# Varying a nanobody against a halobacterial phage repressor

The nanobody in this study covers a largely helical surface on a phage repressor protein from Halobacteria. One helix presents aromatic side chains beside acidic ones, and the site extends to the repressor's N-terminal tail and to the end of another helix, where backbone groups lie exposed. Every structure and binding outcome here comes from computational prediction, and none from experiment.

Target sequence: MVKRVKWLSKIDYFIFEFFDDHDIEVSPKVLAANIGYDAGYAGKRLRALSTSGLLQQNENDLYELSDLGREFLAGDLATDEVEALDPSEQ

Starting nanobody: ELQLVESGGGLVQAGGSLTVSCAASGFNLFLFIMGWSRQAPGKERELVAYIDFLGDTNYEDTVKGRFTISRDNAKNTLYLQMNSLKPEDTAMYYCARLSGSTGVITYWGQGTQVTVSG

This is the structural model for those sequences.
């Protein structure tokens, strides 16, 4: 079985690397500037990753890793568990 | 915690083939750019191949066409298949994790020795 998560976009990997390097809360604009992407597109993907449960958005519209996101980065989620988090199916 | 463990090195005749492996733990290797670097005696460490999180590969000119990098995401394992080996390929081979933003090696293992005779 291919372990690759089909619903992830290229930018999502840079988002995950950012949060692996910087365990902080961040706005879409600041995140986009740090990873070199358009802020509108970064915001769209941040919302999708929040819907998946891998990120969470707080009351100040900042994004951060969820506990599930930390498990994902640590390699503690099976591929089929991550595939099941597809935000288009929620 | 985070570990990269290389294996599969050994002695091989010139013209022969060898596959080295890297078992990753503590992170999902498919989330990152992964590569192989090597260091021959008295030389600088050099990156010879990498594969990004989309599966796109890149090779140093001296190994292009002879070496193939691949991964098995289910086993969290990176491979380097080396064909048509030459004495100048003799080196310690290191599994490496690269930063997507900077392109520099941020983690590497202890290496596995490949020695090409003849």
């Amino acid at each position: 079985m291919v372990k690759r998560v089909k619903w992830l976009s290229k930018i999502d990997y840079f988002i995950f690397e950012f949060f692996d390097d910087h365990d902080i809360e961040v706005s879409p604009k600041v995140l986009a500037a740090n990873i070199g992407y358009d802020a509108g597109y970064a915001g769209k993907r941040l919302r999708a990753l929040s819907t998946s449960g891998l990120l969470q958005q707080n009351e100040n519209d900042l994004y951060e890793l969820s506990d599930l996101g930390r498990e994902f980065l640590a390699g503690d989620l099976a591929t089929d568990e991550v595939e099941a988090l597809d935000p288009s199916e929620q | 915690e985070l570990q990269l463990v290389e294996s599969g090195g050994g002695l091989v005749q010139a013209g022969g083939s060898l596959t080295v492996s890297c078992a990753a733990s503590g992170f999902n290797l498919f989330l990152f750019i992964m590569g192989w670097s090597r260091q021959a005696p008295g030389k600088e460490r050099e990156l010879v191949a990498y594969i990004d999180f989309l599966g796109d590969t890149n090779y140093e000119d001296t190994v292009k066409g002879r070496f193939t990098i691949s991964r098995d995401n289910a086993k969290n394992t990176l491979y380097l298949q080396m064909n048509s080996l030459k004495p100048e390929d003799t080196a310690m081979y290191y599994c490496a994790r690269l930063s997507g933003s900077t392109g520099v090696i941020t983690y590497w293992g202890q290496g596995t020795q490949v020695t090409v005779s003849g």

Numbering runs sequentially along each chain and follows no antibody scheme. In the starting binder's CDR1, N28 hydrogen-bonds to the backbone of target F72, while F30 and L31 rest against that same residue. In CDR2, F53 meets target Y13 and F14, and L54 meets target K10. In CDR3, R97 forms a salt bridge with target D20, and residues 99 to 101 hydrogen-bond to target E17.

Each variant is built from, and compared with, the working design: the best so far, initially the starting nanobody.

## F53R

With F53R, predicted affinity falls sharply. The original CDR2 ring lies against target Y13 and F14, whereas the arginine variant has no reliable placement. A charged group is probably a poor partner for this aromatic patch, and F53 stays.

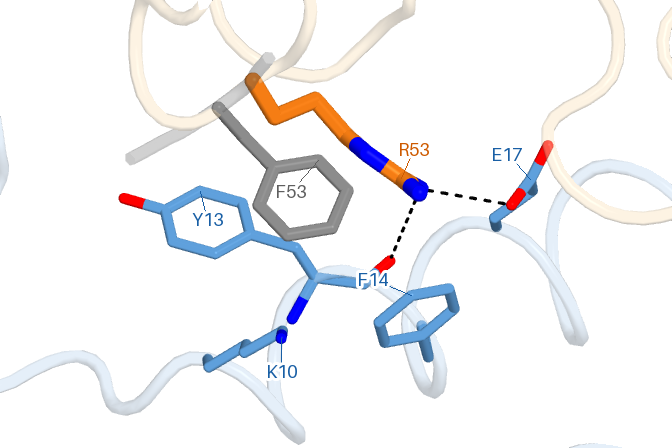
F53R near target K10, Y13, F14 and E17, with the old side chain gray, the new one orange and target residues blue. The close-ups each come from a single predicted structure, whose polar contacts are dashed; only those that persist from model to model count as bonds in the text.

## L31F and S99N

Predicted affinity falls when L31F and S99N are combined. Binder L31 fits against target Y13, F16 and F72, and the bulkier phenylalanine exchanges F16 for V5. Nearby, binder N28 and F30 lose their contacts with target F72, which suggests that the ring displaces CDR1. In CDR3, N99 hydrogen-bonds to target D21, whereas serine bonds to target E17. Either change could be responsible, and neither is kept.

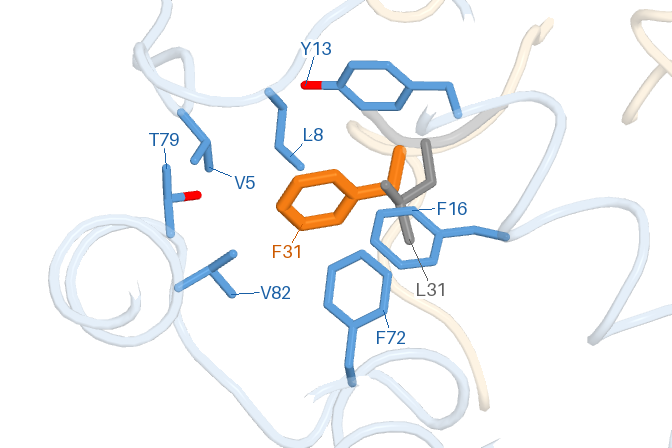
L31F among target residues including V5, Y13, F16 and F72.

## F32E

F32E brings a steep fall in predicted affinity and is dropped. This CDR1 phenylalanine only grazes target D20, yet the variant has no dependable binding mode. Glutamate may be repelled by target E17 and D20, and the ring may also support the binder's own loops.

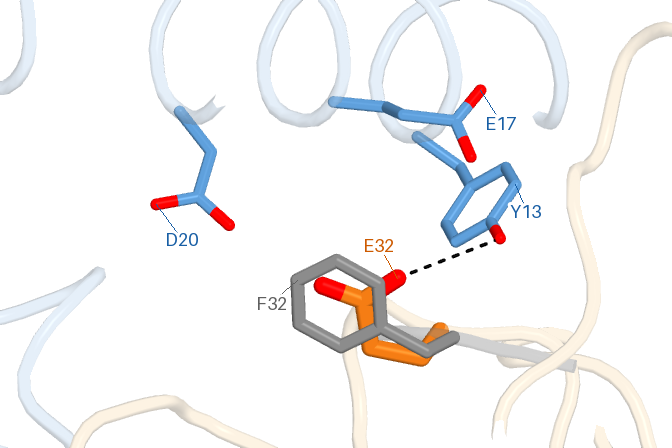
F32E beside target Y13, E17 and D20.

## F30V and S99T

Pairing F30V with S99T makes predicted affinity fall heavily. Binder F30 normally covers target V5 and F72, and binder S99 bonds to target E17. Both new side chains branch close to the backbone, which might strain their loops, but the modelled complex is too uncertain to show a cause. The working design is unchanged.

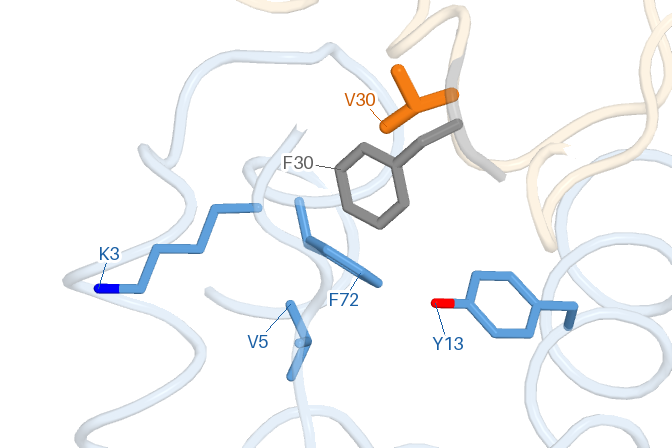
F30V with target K3, V5, Y13 and F72.

## G26D and G100W

For G26D with G100W, predicted affinity falls. Binder position 26 skims target L73 and A74 both before and after. In CDR3, tryptophan preserves the backbone hydrogen bond to target E17 and adds packing against target F14 and E17.

Other contacts rearrange: binder F30 leaves target V5 and F72 for V2, and target K10 passes from binder L54 to F53. Added local packing need not improve the whole interface, and the pair is set aside.

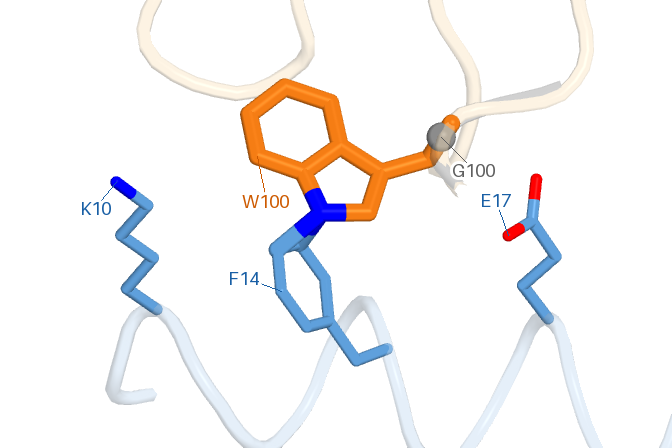
G100W next to target K10, F14 and E17.

## F32S and G55N

Predicted affinity falls a long way with F32S and G55N, and no convincing complex emerges. Binder F32 only brushes target D20, and G55 in CDR2 has no stable partner, so direct contacts explain little. Losing either a supporting ring or a flexible glycine could alter loop shape. Both original residues remain.

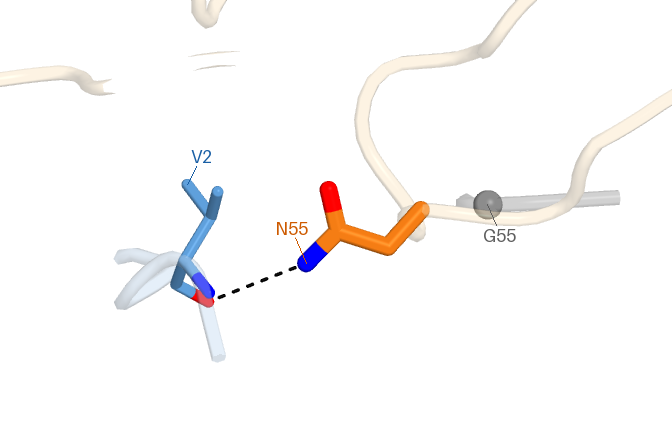
G55N shown with target V2.

## F27I and N28V

Together, F27I and N28V cause a large fall in predicted affinity, leaving the binder's placement unresolved. Binder F27 lightly touches target L73, A74 and G75, while binder N28 bonds to the backbone of target F72. Valine's side chain cannot make that bond, a plausible cost, although losing the neighboring ring may matter too. Neither replacement goes forward.

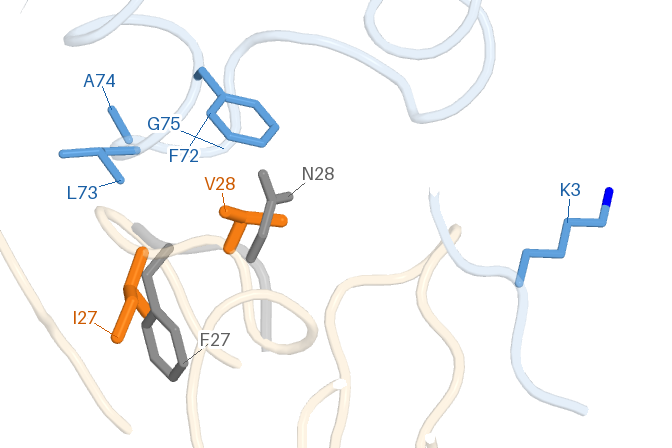
N28V and F27I near target F72, L73, A74 and G75.

## F27Q

With F27Q alone, predicted affinity falls sharply and the binding mode becomes uncertain. The ring's faint contacts with target L73, A74 and G75 hardly account for this. Binder F27, which is retained, may instead help hold CDR1 in shape.

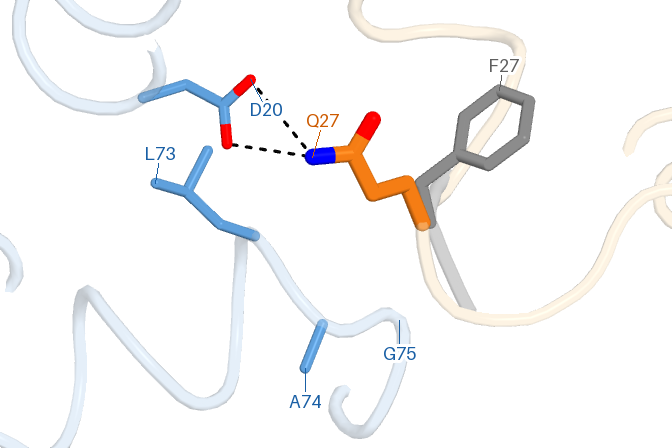
F27Q alongside target D20, L73, A74 and G75.

## F30S and L31R

The replacements F30S and L31R send predicted affinity steeply down, and both are discarded. Between them, the original CDR1 residues cover target V5, Y13, F16 and F72, while the variant cannot be placed reliably. Burying arginine's charge in that hydrophobic patch is a likely penalty, though its effect is not isolated.

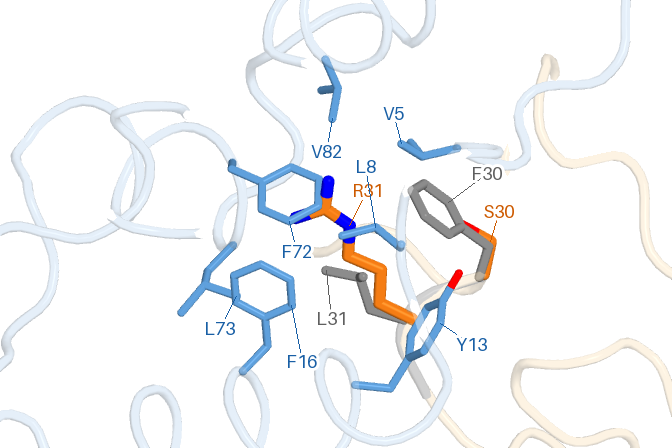
L31R and F30S laid onto the earlier design's pose, near target V5, Y13, F16 and F72.

## G100M and S101L

Predicted affinity rises with G100M and S101L. In CDR3, methionine keeps the backbone bond to target E17 and lies across target Y13, F14 and E17. Leucine gives up serine's backbone bond to target E17 but reaches the hydrophobic target residues F14 and I35.

CDR1 adjusts as well, with N28 gaining a backbone bond to target L73 and F30 leaving target V5 and F72. Covering more nonpolar surface plausibly explains the gain, though neither replacement can take sole credit. This variant becomes the working design.

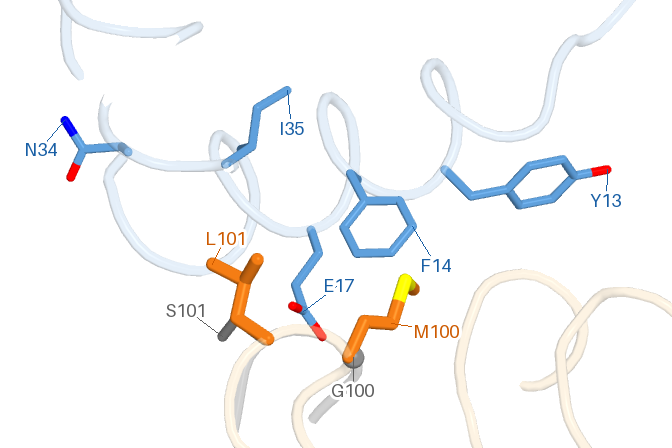
G100M and S101L with target Y13, F14, E17, N34 and I35.

## F53E and M100Y

When F53E accompanies M100Y, predicted affinity falls greatly. Binder F53 now rests on target K10 and Y13, and glutamate retains only the Y13 contact. Binder Y100 has the same partners as methionine. Suspicion therefore leans toward the charge at position 53, consistent with F53R, but tyrosine's bulk could contribute. The pair is rejected.

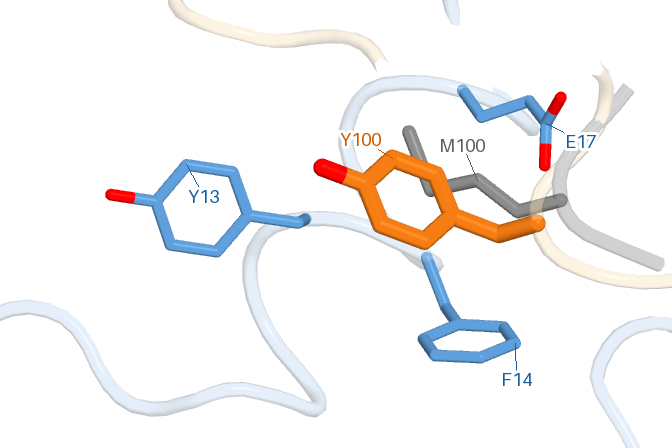
M100Y against target Y13, F14 and E17.

## F30G

On making F30G, predicted affinity rises. In the working design, binder F30 leans only on V2 in the target's tail, and glycine leaves just a glancing contact with target Y13. The contacts do not explain the gain, although glycine may let CDR1 settle more comfortably. The result also cautions against blaming the earlier paired losses simply on removal of this ring. G30 joins the working design.

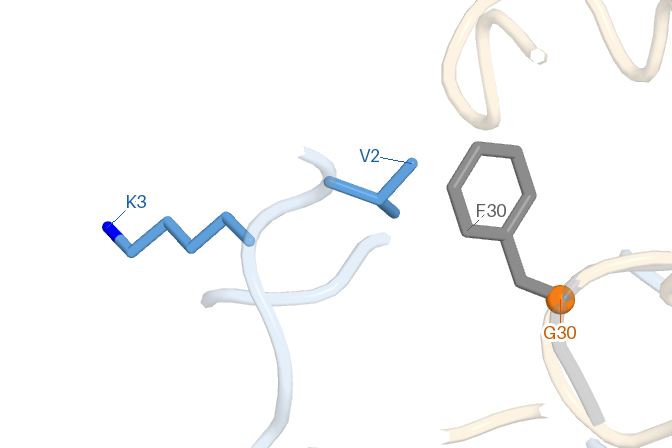
F30G near target V2 and K3.

## F53Y

Predicted affinity falls with F53Y, so phenylalanine stays. The CDR2 ring still meets target K10 and Y13, and binder S99 even gains a hydrogen bond to target E17. These contacts reveal no cause, but the added hydroxyl might shed water without finding a bonding partner.

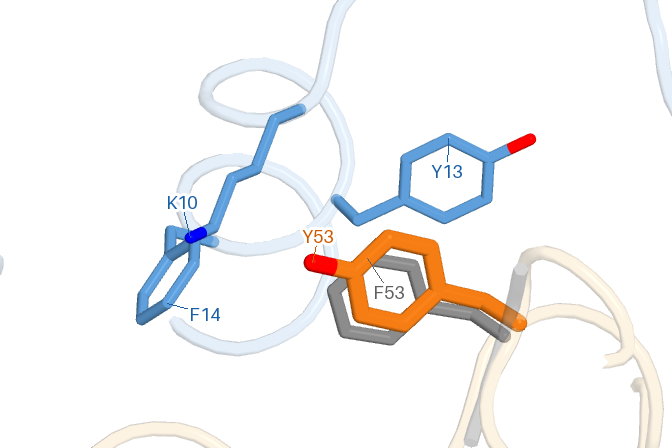
F53Y beside target K10, Y13 and F14.

## F53W

F53W produces a large fall in predicted affinity and is not adopted. Target K10 and Y13 remain the partners, so the difference may lie in how the larger ring fits. Alongside the arginine, glutamate and tyrosine variants, this suggests that binder position 53 suits a nonpolar ring of phenylalanine's size.

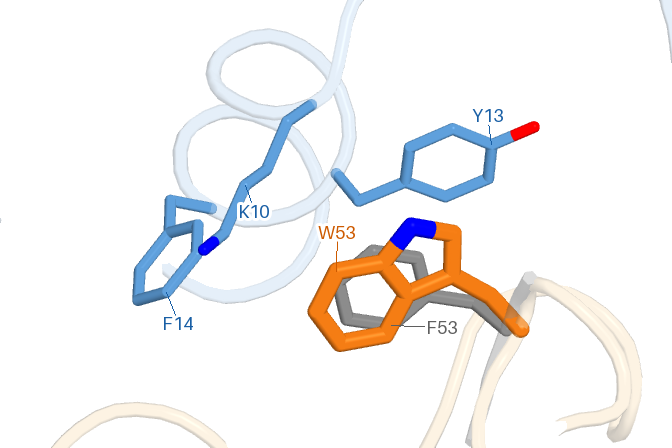
F53W with target K10, Y13 and F14.

## F32H

Under F32H, predicted affinity falls steeply. Binder F32 now sits firmly against target E17 and D20, whereas the smaller, more polar histidine scarcely reaches them. Variants with glutamate, serine and histidine here all fare badly, so charge repulsion cannot be the whole explanation. A large hydrophobic ring seems to be needed, and F32 is kept.

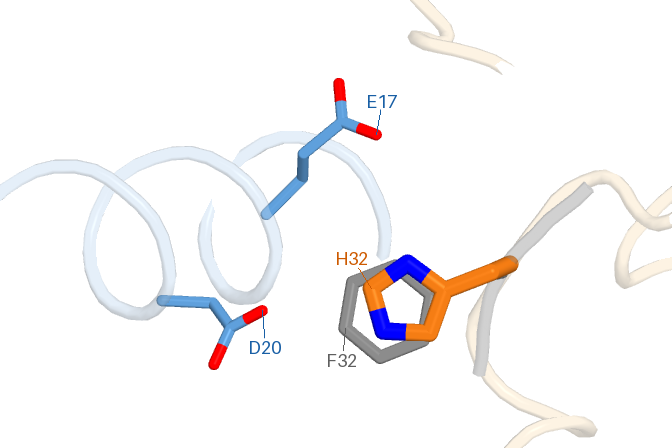
F32H next to target E17 and D20.

## F27Y and L31M

Combining F27Y and L31M makes predicted affinity fall. Binder Y27 gains a backbone bond to target A74. Binder M31 keeps leucine's contacts with target Y13 and F72, loses target L73 and reaches target L8 and F16. Elsewhere, binder R97 gains a salt bridge to target E17, while framework R71 parts from target V2.

The contacts give no clear reason for the loss, though immobilizing a flexible methionine or accommodating a hydroxyl could be costly. Neither replacement is retained.

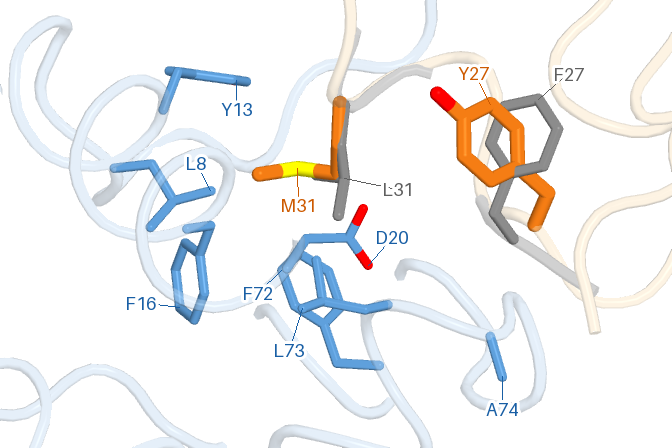
L31M and F27Y among target residues including L8, Y13, F16, F72 and A74.

## N28R and M100G

With N28R and M100G, predicted affinity rises. In CDR1, arginine preserves the backbone bond to target L73 and the contact with target G75. It lies against target F72 in place of asparagine's hydrogen bond there, and extends to bond with target T79 and the backbone of target L77. A long side chain tipped with hydrogen-bond donors seems well suited to this helix end and loop.

Restoring glycine at binder position 100 removes methionine's packing but keeps the backbone bond to target E17, which also gains contacts from binder S99 and L101. The two contributions cannot be separated, and both replacements enter the working design.

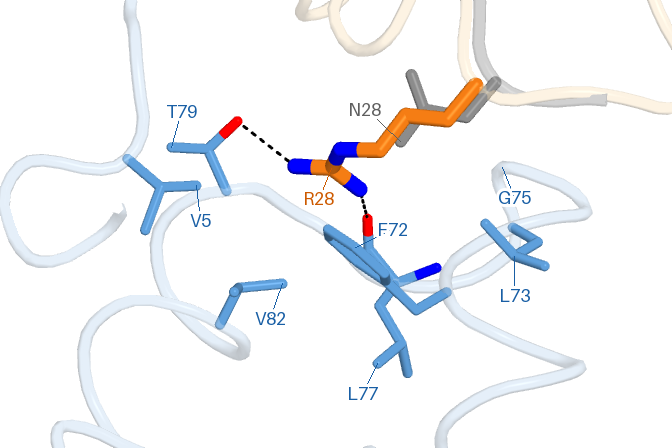
N28R with target residues including F72, L73, G75, L77 and T79.

## R28Y and L101V

Predicted affinity falls sharply for R28Y with L101V. Binder Y28 still lies against target F72 and G75 but lacks arginine's bonds to target L77 and T79. Binder L101 covers target F14, E17 and I35, whereas the shorter valine only brushes target F14, E17 and N34. Both losses plausibly matter, and the working design stands.

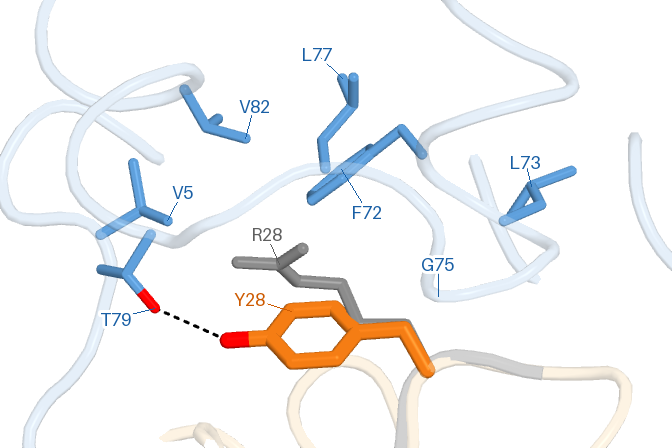
R28Y near target F72, L73, G75, L77 and T79.

## The resulting design

The best design overall comes from the N28R and M100G variant. It differs from the start by N28R, F30G and S101L, its predicted affinity is far higher, and its interface is modelled with confidence.

Final sequence: ELQLVESGGGLVQAGGSLTVSCAASGFRLGLFIMGWSRQAPGKERELVAYIDFLGDTNYEDTVKGRFTISRDNAKNTLYLQMNSLKPEDTAMYYCARLSGLTGVITYWGQGTQVTVSG

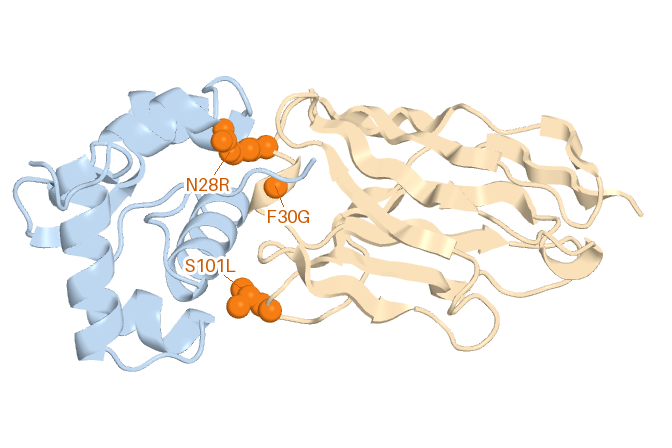
The whole final complex, with the target pale blue, the binder pale orange and side chains that differ from the start as orange spheres.

## What this target wants from a binder

The predictions favor a hydrophobic center with closely fitted side chains. Binder L31 covers target Y13, F72 and L73, binder F53 covers target Y13 and F14, and binder L101 reaches target F14 and I35. Phenylalanine is also preferred at binder positions 27 and 32, perhaps partly to support CDR1, while position 30 does better as glycine in the setting tested.

Around that center, they favor well-placed polar groups: arginine at binder position 28 for target L77 and T79, binder R97 for target D20, and binder S99 and the backbone of G100 for target E17. Several of these preferences rest on paired replacements, and R97 is never varied.

The predictions argue against charge, a hydroxyl or a larger ring at binder position 53, and against polar substitutes at positions 27 and 32. Less directly, they discourage replacing the binder's L31 or shortening its L101.